A binder for the ribosomal processing cysteine protease Prp from Peptoniphilus faces a chemical problem: this site is mostly β-strand, with acidic, basic and hydrophobic side chains close together. A charge that suits one neighbour may repel the next.

Target: MISIEIYKKDNLFFGFKSQGHADYSNGEYDIVCAGVSTLTQTLYFYLQDKGITDVEESQKQGYLYYKVKKNIEKPEVQAAFEFMLTGLELLKNNYSKYIKLKIMEVQND

Starting antibody Fv: VH: EVQLLESGPGLVKPSQTLSLTCTVSGGSISDPDYDWSWIRQHPGKGLEWIGYIPTPDIMVYNPSLKSRVAMSVDTSKNQFSLTLSSVTAADTAVYYCARDVFLDINIDIWGQGTLVTVSS VL: DIQMTQSPSSLSASVGDRVTIACRASQSISSYLNWYQQKPGKAPKLLIYAASTLQSGVPSRFSGSGSGTDFTLTISSVRPEDFATYFCQQSSSVPDTFGQGTKVDIK

Modelled complex:
């Protein structure tokens, strides 16, 4: 099982939290883990390459937290989050028992 | 063993602000495996989720309450807090703080609960 | 909001009876359903999460089943300490919502 929360404020995406266990005895779970990891890591490195470096992140085995602190309104930031979300929805639609996806309206950050 | 304890005034007058604090012992409020939540139980009725804190600087509220609710975290005291403004008699309930397991998507530890009565 | 409906609202059982409580979601929640037990004057206690996974320390006479919209809690042989109110909770979408509860009384 992989759980993902995507955070937005005033209709602008700014962060996410992801956690899941590795389960090498389940090939479909392993595919979903690889897909989620690819999408979330690509978001991180893409935004870094675009100069979005005022971020907060925390990572350990099976856990990733990422938050953009400034300039979230820039088109490249919102497009990157929207692209990642589209990929995550694709995974959820095809592997719904292995992935939980929640979009959260936040009152402060 | 992790334990949660609610504290705050048990009686609040209408239109005032309800304030509660949850003290966490035997564990860290900053542990990324856990989220921290508030739930209330109305007299003779069901449970209502108020909101939760996925990280110390992000708060997520029930849309039905979001205009009146605020939550906060004090990591140095290992505490998290709830305020609910402009209270009415409908806000009379037992208020629970709780620990959520992020990965399992459940509430594994509840505080003992504290009754808050809104009465003139 | 996802509405959670429990049936029955109350039931009476004798020690040793099989007890079955139903919970229905207004839309699919996959398997993101939790069950809680609450005794008078006490906080709820987690019994089952992910529809069928038994919480550590919970007796094996409790079991859960279902996915999608229809879920069941079963007590295979009721004990005196099982007379309580039981709540289901969906954790699929915000806001989390609870069923109205099922009171299990001694017959």
């Amino acid at each position: 099982m992989i759980s993902i929360e995507i955070y937005k404020k005033d209709n602008l995406f700014f962060g996410f939290k992801s956690q899941g266990h590795a389960d090498y005895s389940n090939g479909e779970y392993d595919i979903v883990c690889a897909g989620v990891s690819t999408l979330t890591q690509t978001l991180y490195f893409y935004l870094q390459d675009k100069g979005i470096t005022d971020v907060e992140e925390s990572q350990k085995q099976g856990y990733l937290y990422y938050k953009v602190k400034k300039n979230i309104e820039k088109p490249e930031v919102q497009a990157a989050f929207e692209f990642m979300l589209t990929g995550l929805e694709l995974l959820k639609n095809n592997y719904s028992k292995y992935i939980k996806l929640k979009i959260m309206e936040v009152q402060n950050d | 063993e992790v334990q949660l304890l609610e504290s705050g005034p048990g009686l609040v007058k209408p239109s005032q602000t309800l304030s509660l604090t949850c003290t966490v012992s035997g564990g860290s409020i900053s542990d990324p495996d856990y989220d921290w939540s508030w739930i209330r139980q109305h007299p003779g009725k069901g449970l209502e989720w108020i909101g939760y804190i996925p990280t110390p600087d992000i708060m997520v509220y029930n849309p039905s309450l979001k205009s009146r609710v605020a939550m906060s975290v004090d990591t140095s005291k290992n505490q998290f807090s709830l305020t609910l403004s402009s209270v009415t008699a409908a806000d009379t309930a037992v208020y629970y703080c709780a620990r959520d397991v992020f990965l399992d998507i459940n509430i594994d530890i509840w505080g003992q609960g504290t009754l808050v009565t809104v009465s003139s | 909001d996802i509405q959670m409906t429990q049936s029955p609202s109350s039931l009476s059982a004798s020690v040793g009876d099989r007890v079955t409580i139903a919970c229905r979601a207004s839309q699919s929640i996959s398997s993101y359903l939790n069950w809680y037990q609450q005794k008078p004057g006490k906080a709820p206690k987690l019994l089952i999460y992910a529809a069928s996974t038994l919480q550590s320390g919970v007796p094996s006479r409790f079991s859960g089943s279902g996915s999608g919209t229809d879920f069941t809690l079963t007590i295979s042989s009721v004990r005196p300490e099982d007379f309580a109110t039981y709540f289901c909770q969906q954790s699929s979408s915000v806001p989390d919502t609870f069923g109205q509860g099922t009171k299990v009384d001694i017959k």

HC and LC mark the binder's heavy and light chains, each numbered sequentially. All structures and outcomes here are computed, and none is measured. Each variant is compared with the baseline, the best design so far.

## Variant 1: both chains

The starting design has no reliable pose, so its contacts are unknown. What does HC Y52F + LC Y32Q + LC S91A + LC D96Q do?

Prediction: It ranks lower. The pose stays uncertain, leaving no contacts to explain why.

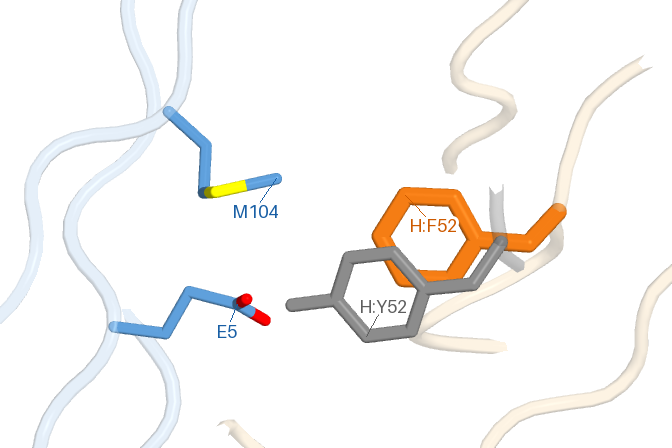
HC Y52F with target E5 and M104; in close-ups the old side chain is gray, the new one orange and the target blue. The close-ups each come from a single predicted structure, whose polar contacts are dashed; the text counts only contacts that most of the models share.

## Variant 2: similar side chains

Still without known contacts, how does HC D33E + HC I58V + HC L103I + LC S91F fare?

Prediction: Predicted binding is weaker. Again no dependable pose emerges to suggest a cause.

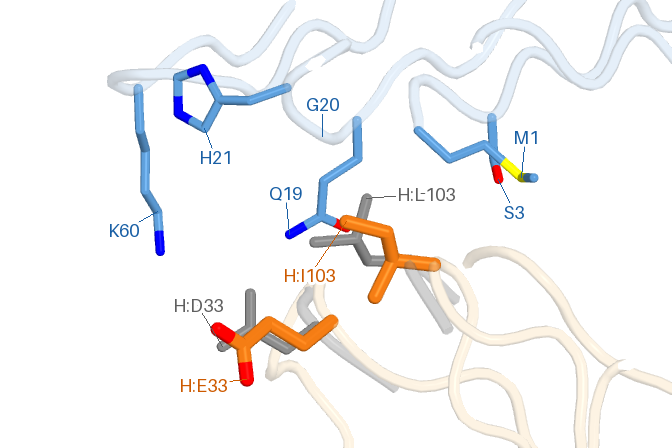
HC L103I and HC D33E with target S3, Q19 and K60.

## Variant 3: charges for hydrophobes

HC M59R + HC F102D replaces hydrophobic residues whose partners are likewise unknown. What follows?

Prediction: A predicted gain makes this the baseline. A pose appears, with HC R59 hydrogen-bonding backbone to backbone with target Q107, and HC D102 making a backbone hydrogen bond to target S3. Backbone bonds say little about side-chain preference, and neither substitution can be credited alone.

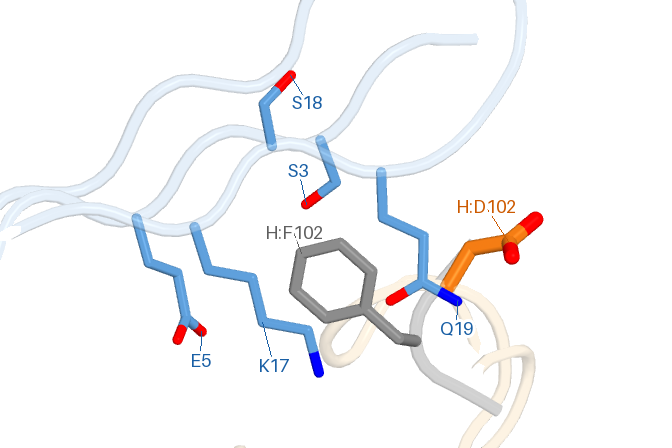
HC F102D with target S3, E5, K17 and Q19.

## Variant 4: removing acids

HC P32 meets target Q19, K60 and Y63. HC D57 bonds to target Y65 and K67 but lies near like-charged E56. HC D102 bonds to target S3, and LC S91 to target K100. What about HC P32S + HC D57N + HC D102S + LC S91F?

Prediction: The modelled interaction gets weaker, and the pose becomes unreliable. Plausibly, asparagine forfeits the K67 salt bridge and phenylalanine the hydroxyl bond to K100.

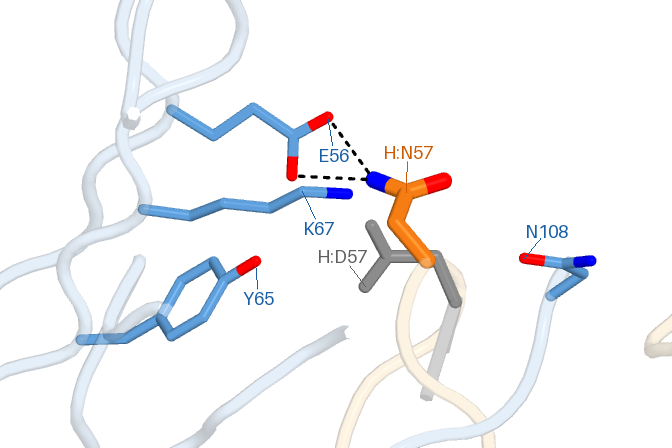
HC D57N with target E56, Y65 and K67.

## Variant 5: proline and isoleucine

HC P32 rests against target K60 and Y63, and HC I105 against target M1 and S3. How does HC P32S + HC I105D compare?

Prediction: It ranks about level, so the baseline stays. HC S32 hydrogen-bonds to target K60, and HC D105 forms salt bridges with target K100 and K102. However, HC D35, D102 and D105 all sit near target E5, and repulsion may cancel the benefit.

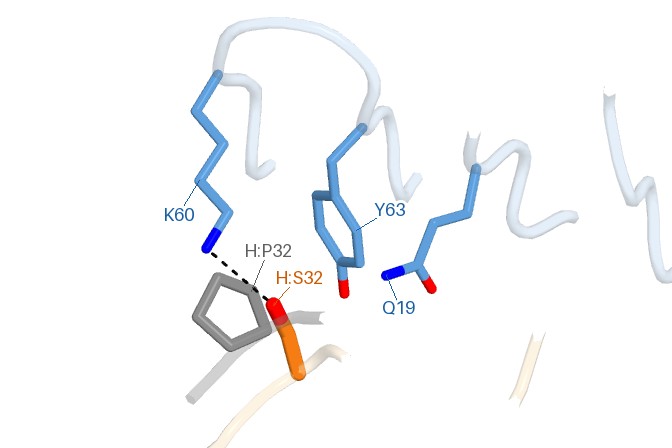
HC P32S with target Q19, K60 and Y63.

## Variant 6: CDR-H2

HC T55 leans on target Y65, while HC D57 bonds to target Y65 and K67. What comes of HC T55L + HC D57Q?

Prediction: Predicted affinity is lower, with no trustworthy pose. Losing the K67 salt bridge may again matter, though leucine's bulk could also contribute.

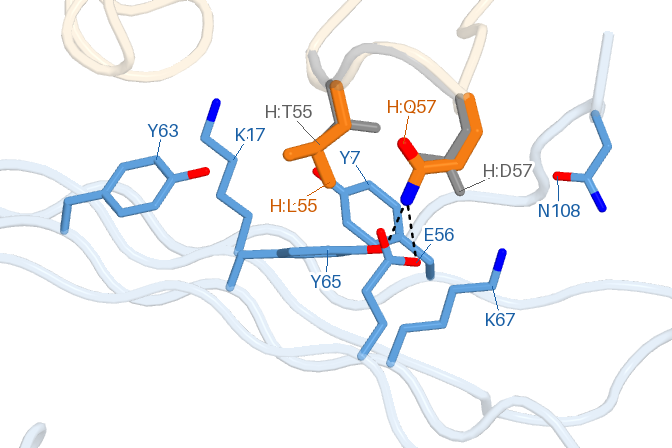
HC D57Q and HC T55L with target E56, Y65 and K67.

## Variant 7: neutral polar residues

HC T55 contacts target Y65, and HC D102 target S3. HC D104 bonds to target K100 and K102, and LC S92 grazes the latter. Where does HC T55S + HC D102N + HC D104S + LC S92T land?

Prediction: This is a predicted loss, and the pose is unresolved. One possible cause is that serine cannot keep HC D104's salt bridge to K102.

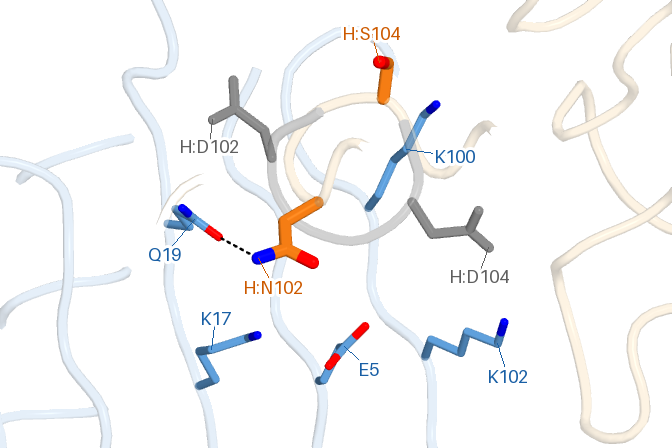
HC D102N and HC D104S with target E5, K17, K100 and K102.

## Variant 8: side-chain length

HC P54 touches target Y7 and K17, and HC L103 covers target S3, E5, K17 and Q19. HC D57 and D104 pair with target K67 and K102. What does HC P54S + HC D57E + HC L103M + HC D104E do?

Prediction: Predicted binding is far weaker, without a settled pose. Both acids keep their charge, so reach and shape may matter too.

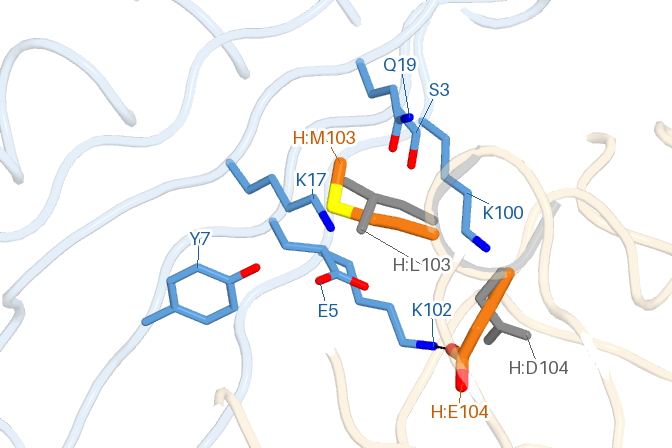
HC L103M and HC D104E with target S3, E5, K100 and K102.

## Variant 9: moving the acids

HC D102 bonds to target S3, HC I105 touches target M1 and S3, and LC Y32 contacts target M1, I99 and K100. What about HC D102F + HC I105D + LC Y32D?

Prediction: It ranks higher and becomes the baseline. The restored HC F102 spreads over target S3, E5, K17, S18 and Q19. HC D105 pairs with target K100 and K102, and LC D32 with K100. Compared with variant 5, an acid has left E5's neighbourhood and another has joined the lysines, which may explain the difference.

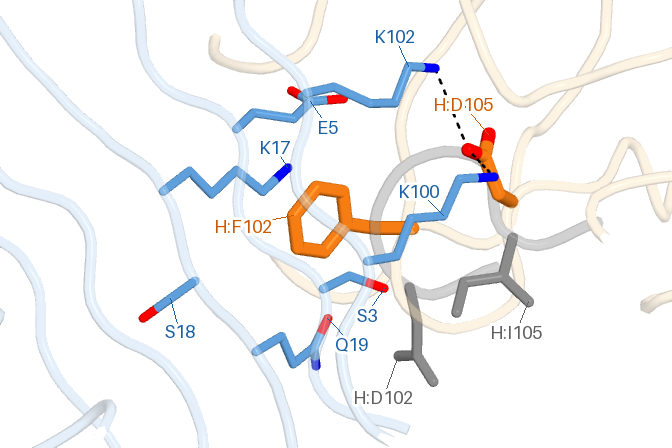
HC D102F and HC I105D with target S3, E5, K17, K100 and K102.

## Variant 10: the CDR-H2 prolines

HC P54 contacts target Y7 and K17, whereas HC P56 has no lasting partner. How does HC P54N + HC P56K fare?

Prediction: Predicted affinity is much higher, and both substitutions carry forward. HC N54 makes no persistent contact. HC K56 forms a salt bridge with target E56, lies along Y65 and makes a backbone bond to K67. HC D57's unfavorable approach to target E56 disappears. Better charge matching probably helps, as might a loop freed of these prolines.

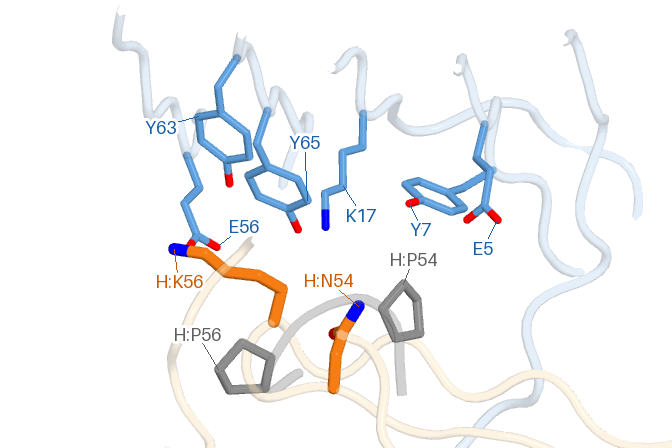
HC P56K and HC P54N with target Y7, K17, E56 and Y65.

## Variant 11: related shapes

HC D33 hydrogen-bonds to target Q19, and HC L103 to target S3. HC Y52 bonds to target E5 and touches M104, while HC D105 bridges target K100 and K102. What follows from HC D33N + HC Y52W + HC L103I + HC D105E?

Prediction: The modelled interaction weakens. The Q19 and S3 bonds and the salt bridges survive, but HC W52 only brushes E5 and M104, and LC S91 loses its bonds to K100. Those losses are likely contributors.

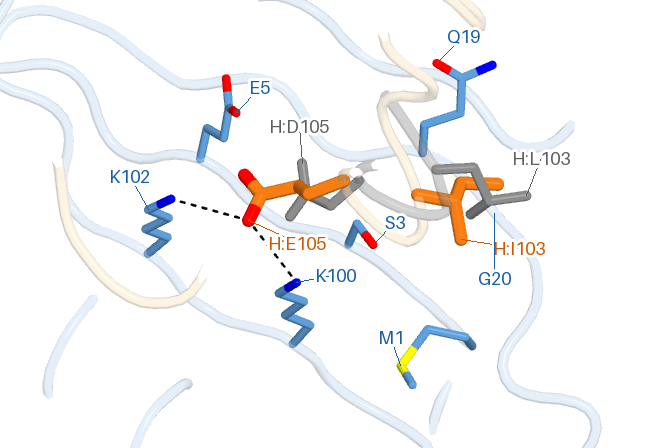
HC D105E and HC L103I with target S3, E5, K100 and K102.

## Variant 12: small polar residues

HC P32 contacts target K17 and Y63, HC D35 sits near like-charged target E5, and HC T55 has no regular partner. LC S91 bonds to target K100 and K102. What does HC P32S + HC D35N + HC T55D + LC S91T bring?

Prediction: Predicted binding is stronger, giving a new baseline. HC S32 adds a hydrogen bond to target K60, LC T91 keeps the lysine bonds, and HC D55 skims target K17. Neither HC N35 nor HC D105 now opposes E5's charge. That relief may outweigh the loss of HC K56's salt bridge.

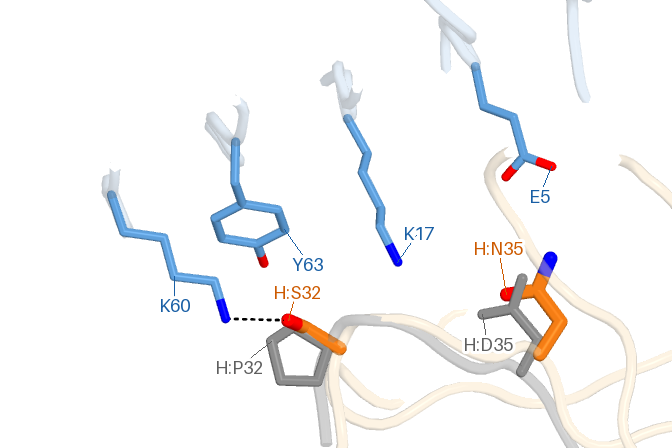
HC P32S and HC D35N with target E5, K17, K60 and Y63.

## Variant 13: arginine and phenylalanine

HC F102 covers target S3, E5, K17 and Q19, and LC S92 lightly touches target K102. How does HC F102R + LC S92F compare?

Prediction: The predicted loss is large, and no clear pose remains. Arginine might suit E5 but repel K17, while the new ring may crowd K102.

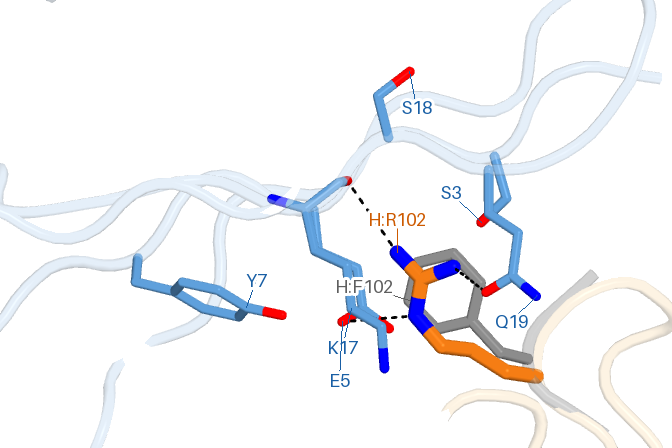
HC F102R with target S3, E5, K17 and Q19.

## Variant 14: the CDR-H2 tyrosines

HC Y52 bonds to target E5 and touches M104, and HC Y61 rests on target Q107. What about HC Y52W + HC Y61H?

Prediction: It ranks lower. Both new rings keep their neighbours, but the E5 hydrogen bond goes, and the LC loosens its hold on target K100. With variant 11, this suggests tyrosine fits position 52 better than tryptophan.

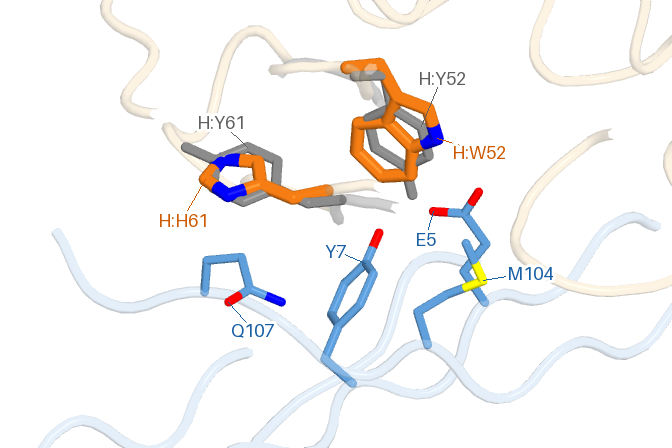
HC Y52W and HC Y61H with target E5, M104 and Q107.

## Variant 15: removing opposite charges

HC K56 lies against target Y65, and HC D105 pairs with target K100 and K102. What comes of HC K56P + HC D105S?

Prediction: Predicted affinity is far lower. HC P56 still meets Y65, but HC S105 hardly reaches K102. The missing salt bridges are the likeliest cause, though proline may also constrain the loop.

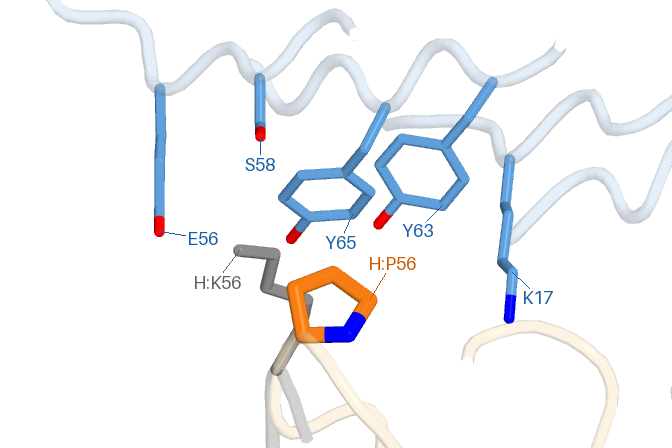
HC K56P with target E56, Y63 and Y65.

## Variant 16: ring size

HC D33 bonds to target Q19, HC F102 covers target S3, E5, K17 and Q19, and LC D96 grazes target K102. Where does HC D33S + HC F102W + LC D96E land?

Prediction: The modelled interaction gets much weaker. HC W102 covers the same patch and hydrogen-bonds to E5, but HC S33 and LC E96 lose touch with the target. HC Y52 loses target E5 and M104, and HC L103 its S3 bond, perhaps because the larger ring displaces them.

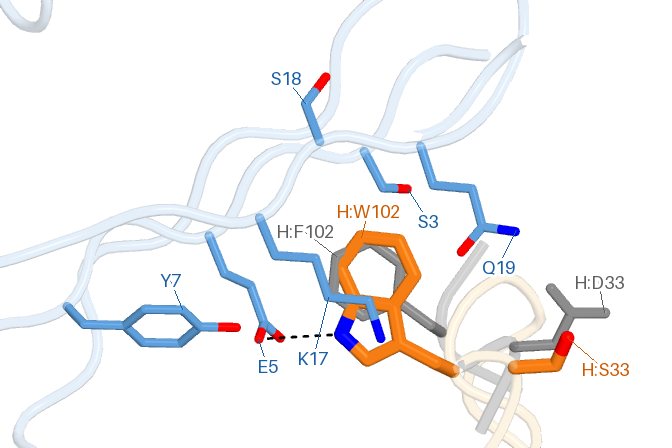
HC F102W and HC D33S with target S3, E5, K17 and Q19.

## What this target wants

Variant 12 is the overall best, with a confidently modelled interface and far stronger predicted binding than the start.

Final design: VH: EVQLLESGPGLVKPSQTLSLTCTVSGGSISDSDYNWSWIRQHPGKGLEWIGYINDKDIRVYNPSLKSRVAMSVDTSKNQFSLTLSSVTAADTAVYYCARDVFLDDNIDIWGQGTLVTVSS VL: DIQMTQSPSSLSASVGDRVTIACRASQSISSDLNWYQQKPGKAPKLLIYAASTLQSGVPSRFSGSGSGTDFTLTISSVRPEDFATYFCQQTSSVPDTFGQGTKVDIK

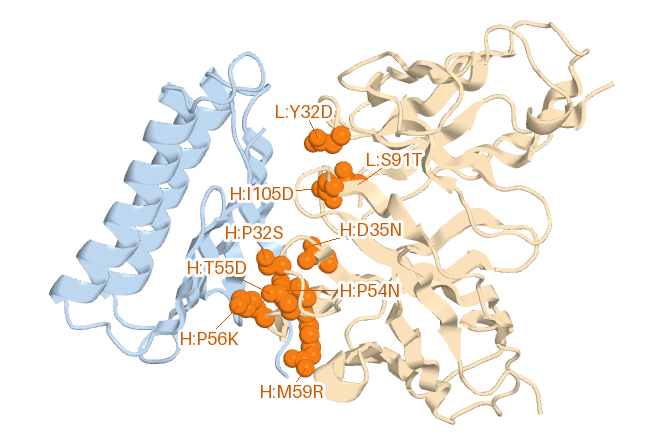
The final complex, with the target pale blue, the binder pale orange and side chains that differ from the start as orange spheres.

Substitutions always came in groups, so single-position preferences are inferences. The predictions favor acids at HC 105 and LC 32 and a small hydroxyl residue at LC 91, facing target K100 and K102. They favor phenylalanine at HC 102 over the mixed patch of target S3, E5, K17 and Q19, and tyrosine at HC 52 for target E5 and M104.

Around this core, polar HC S32 and D33 bond to target K60 and Q19, and HC K56 lies along target Y65. Hydrophobic HC I58 meets target Y7, F14 and V106, while HC V60 and LC V94 cover target M104. HC R59 and L103 supply backbone bonds to target Q107 and S3.

The predictions argue against clustering acids near target E5, tryptophan at HC 52 or 102, arginine at HC 102, and bulky rings at LC 91 or 92.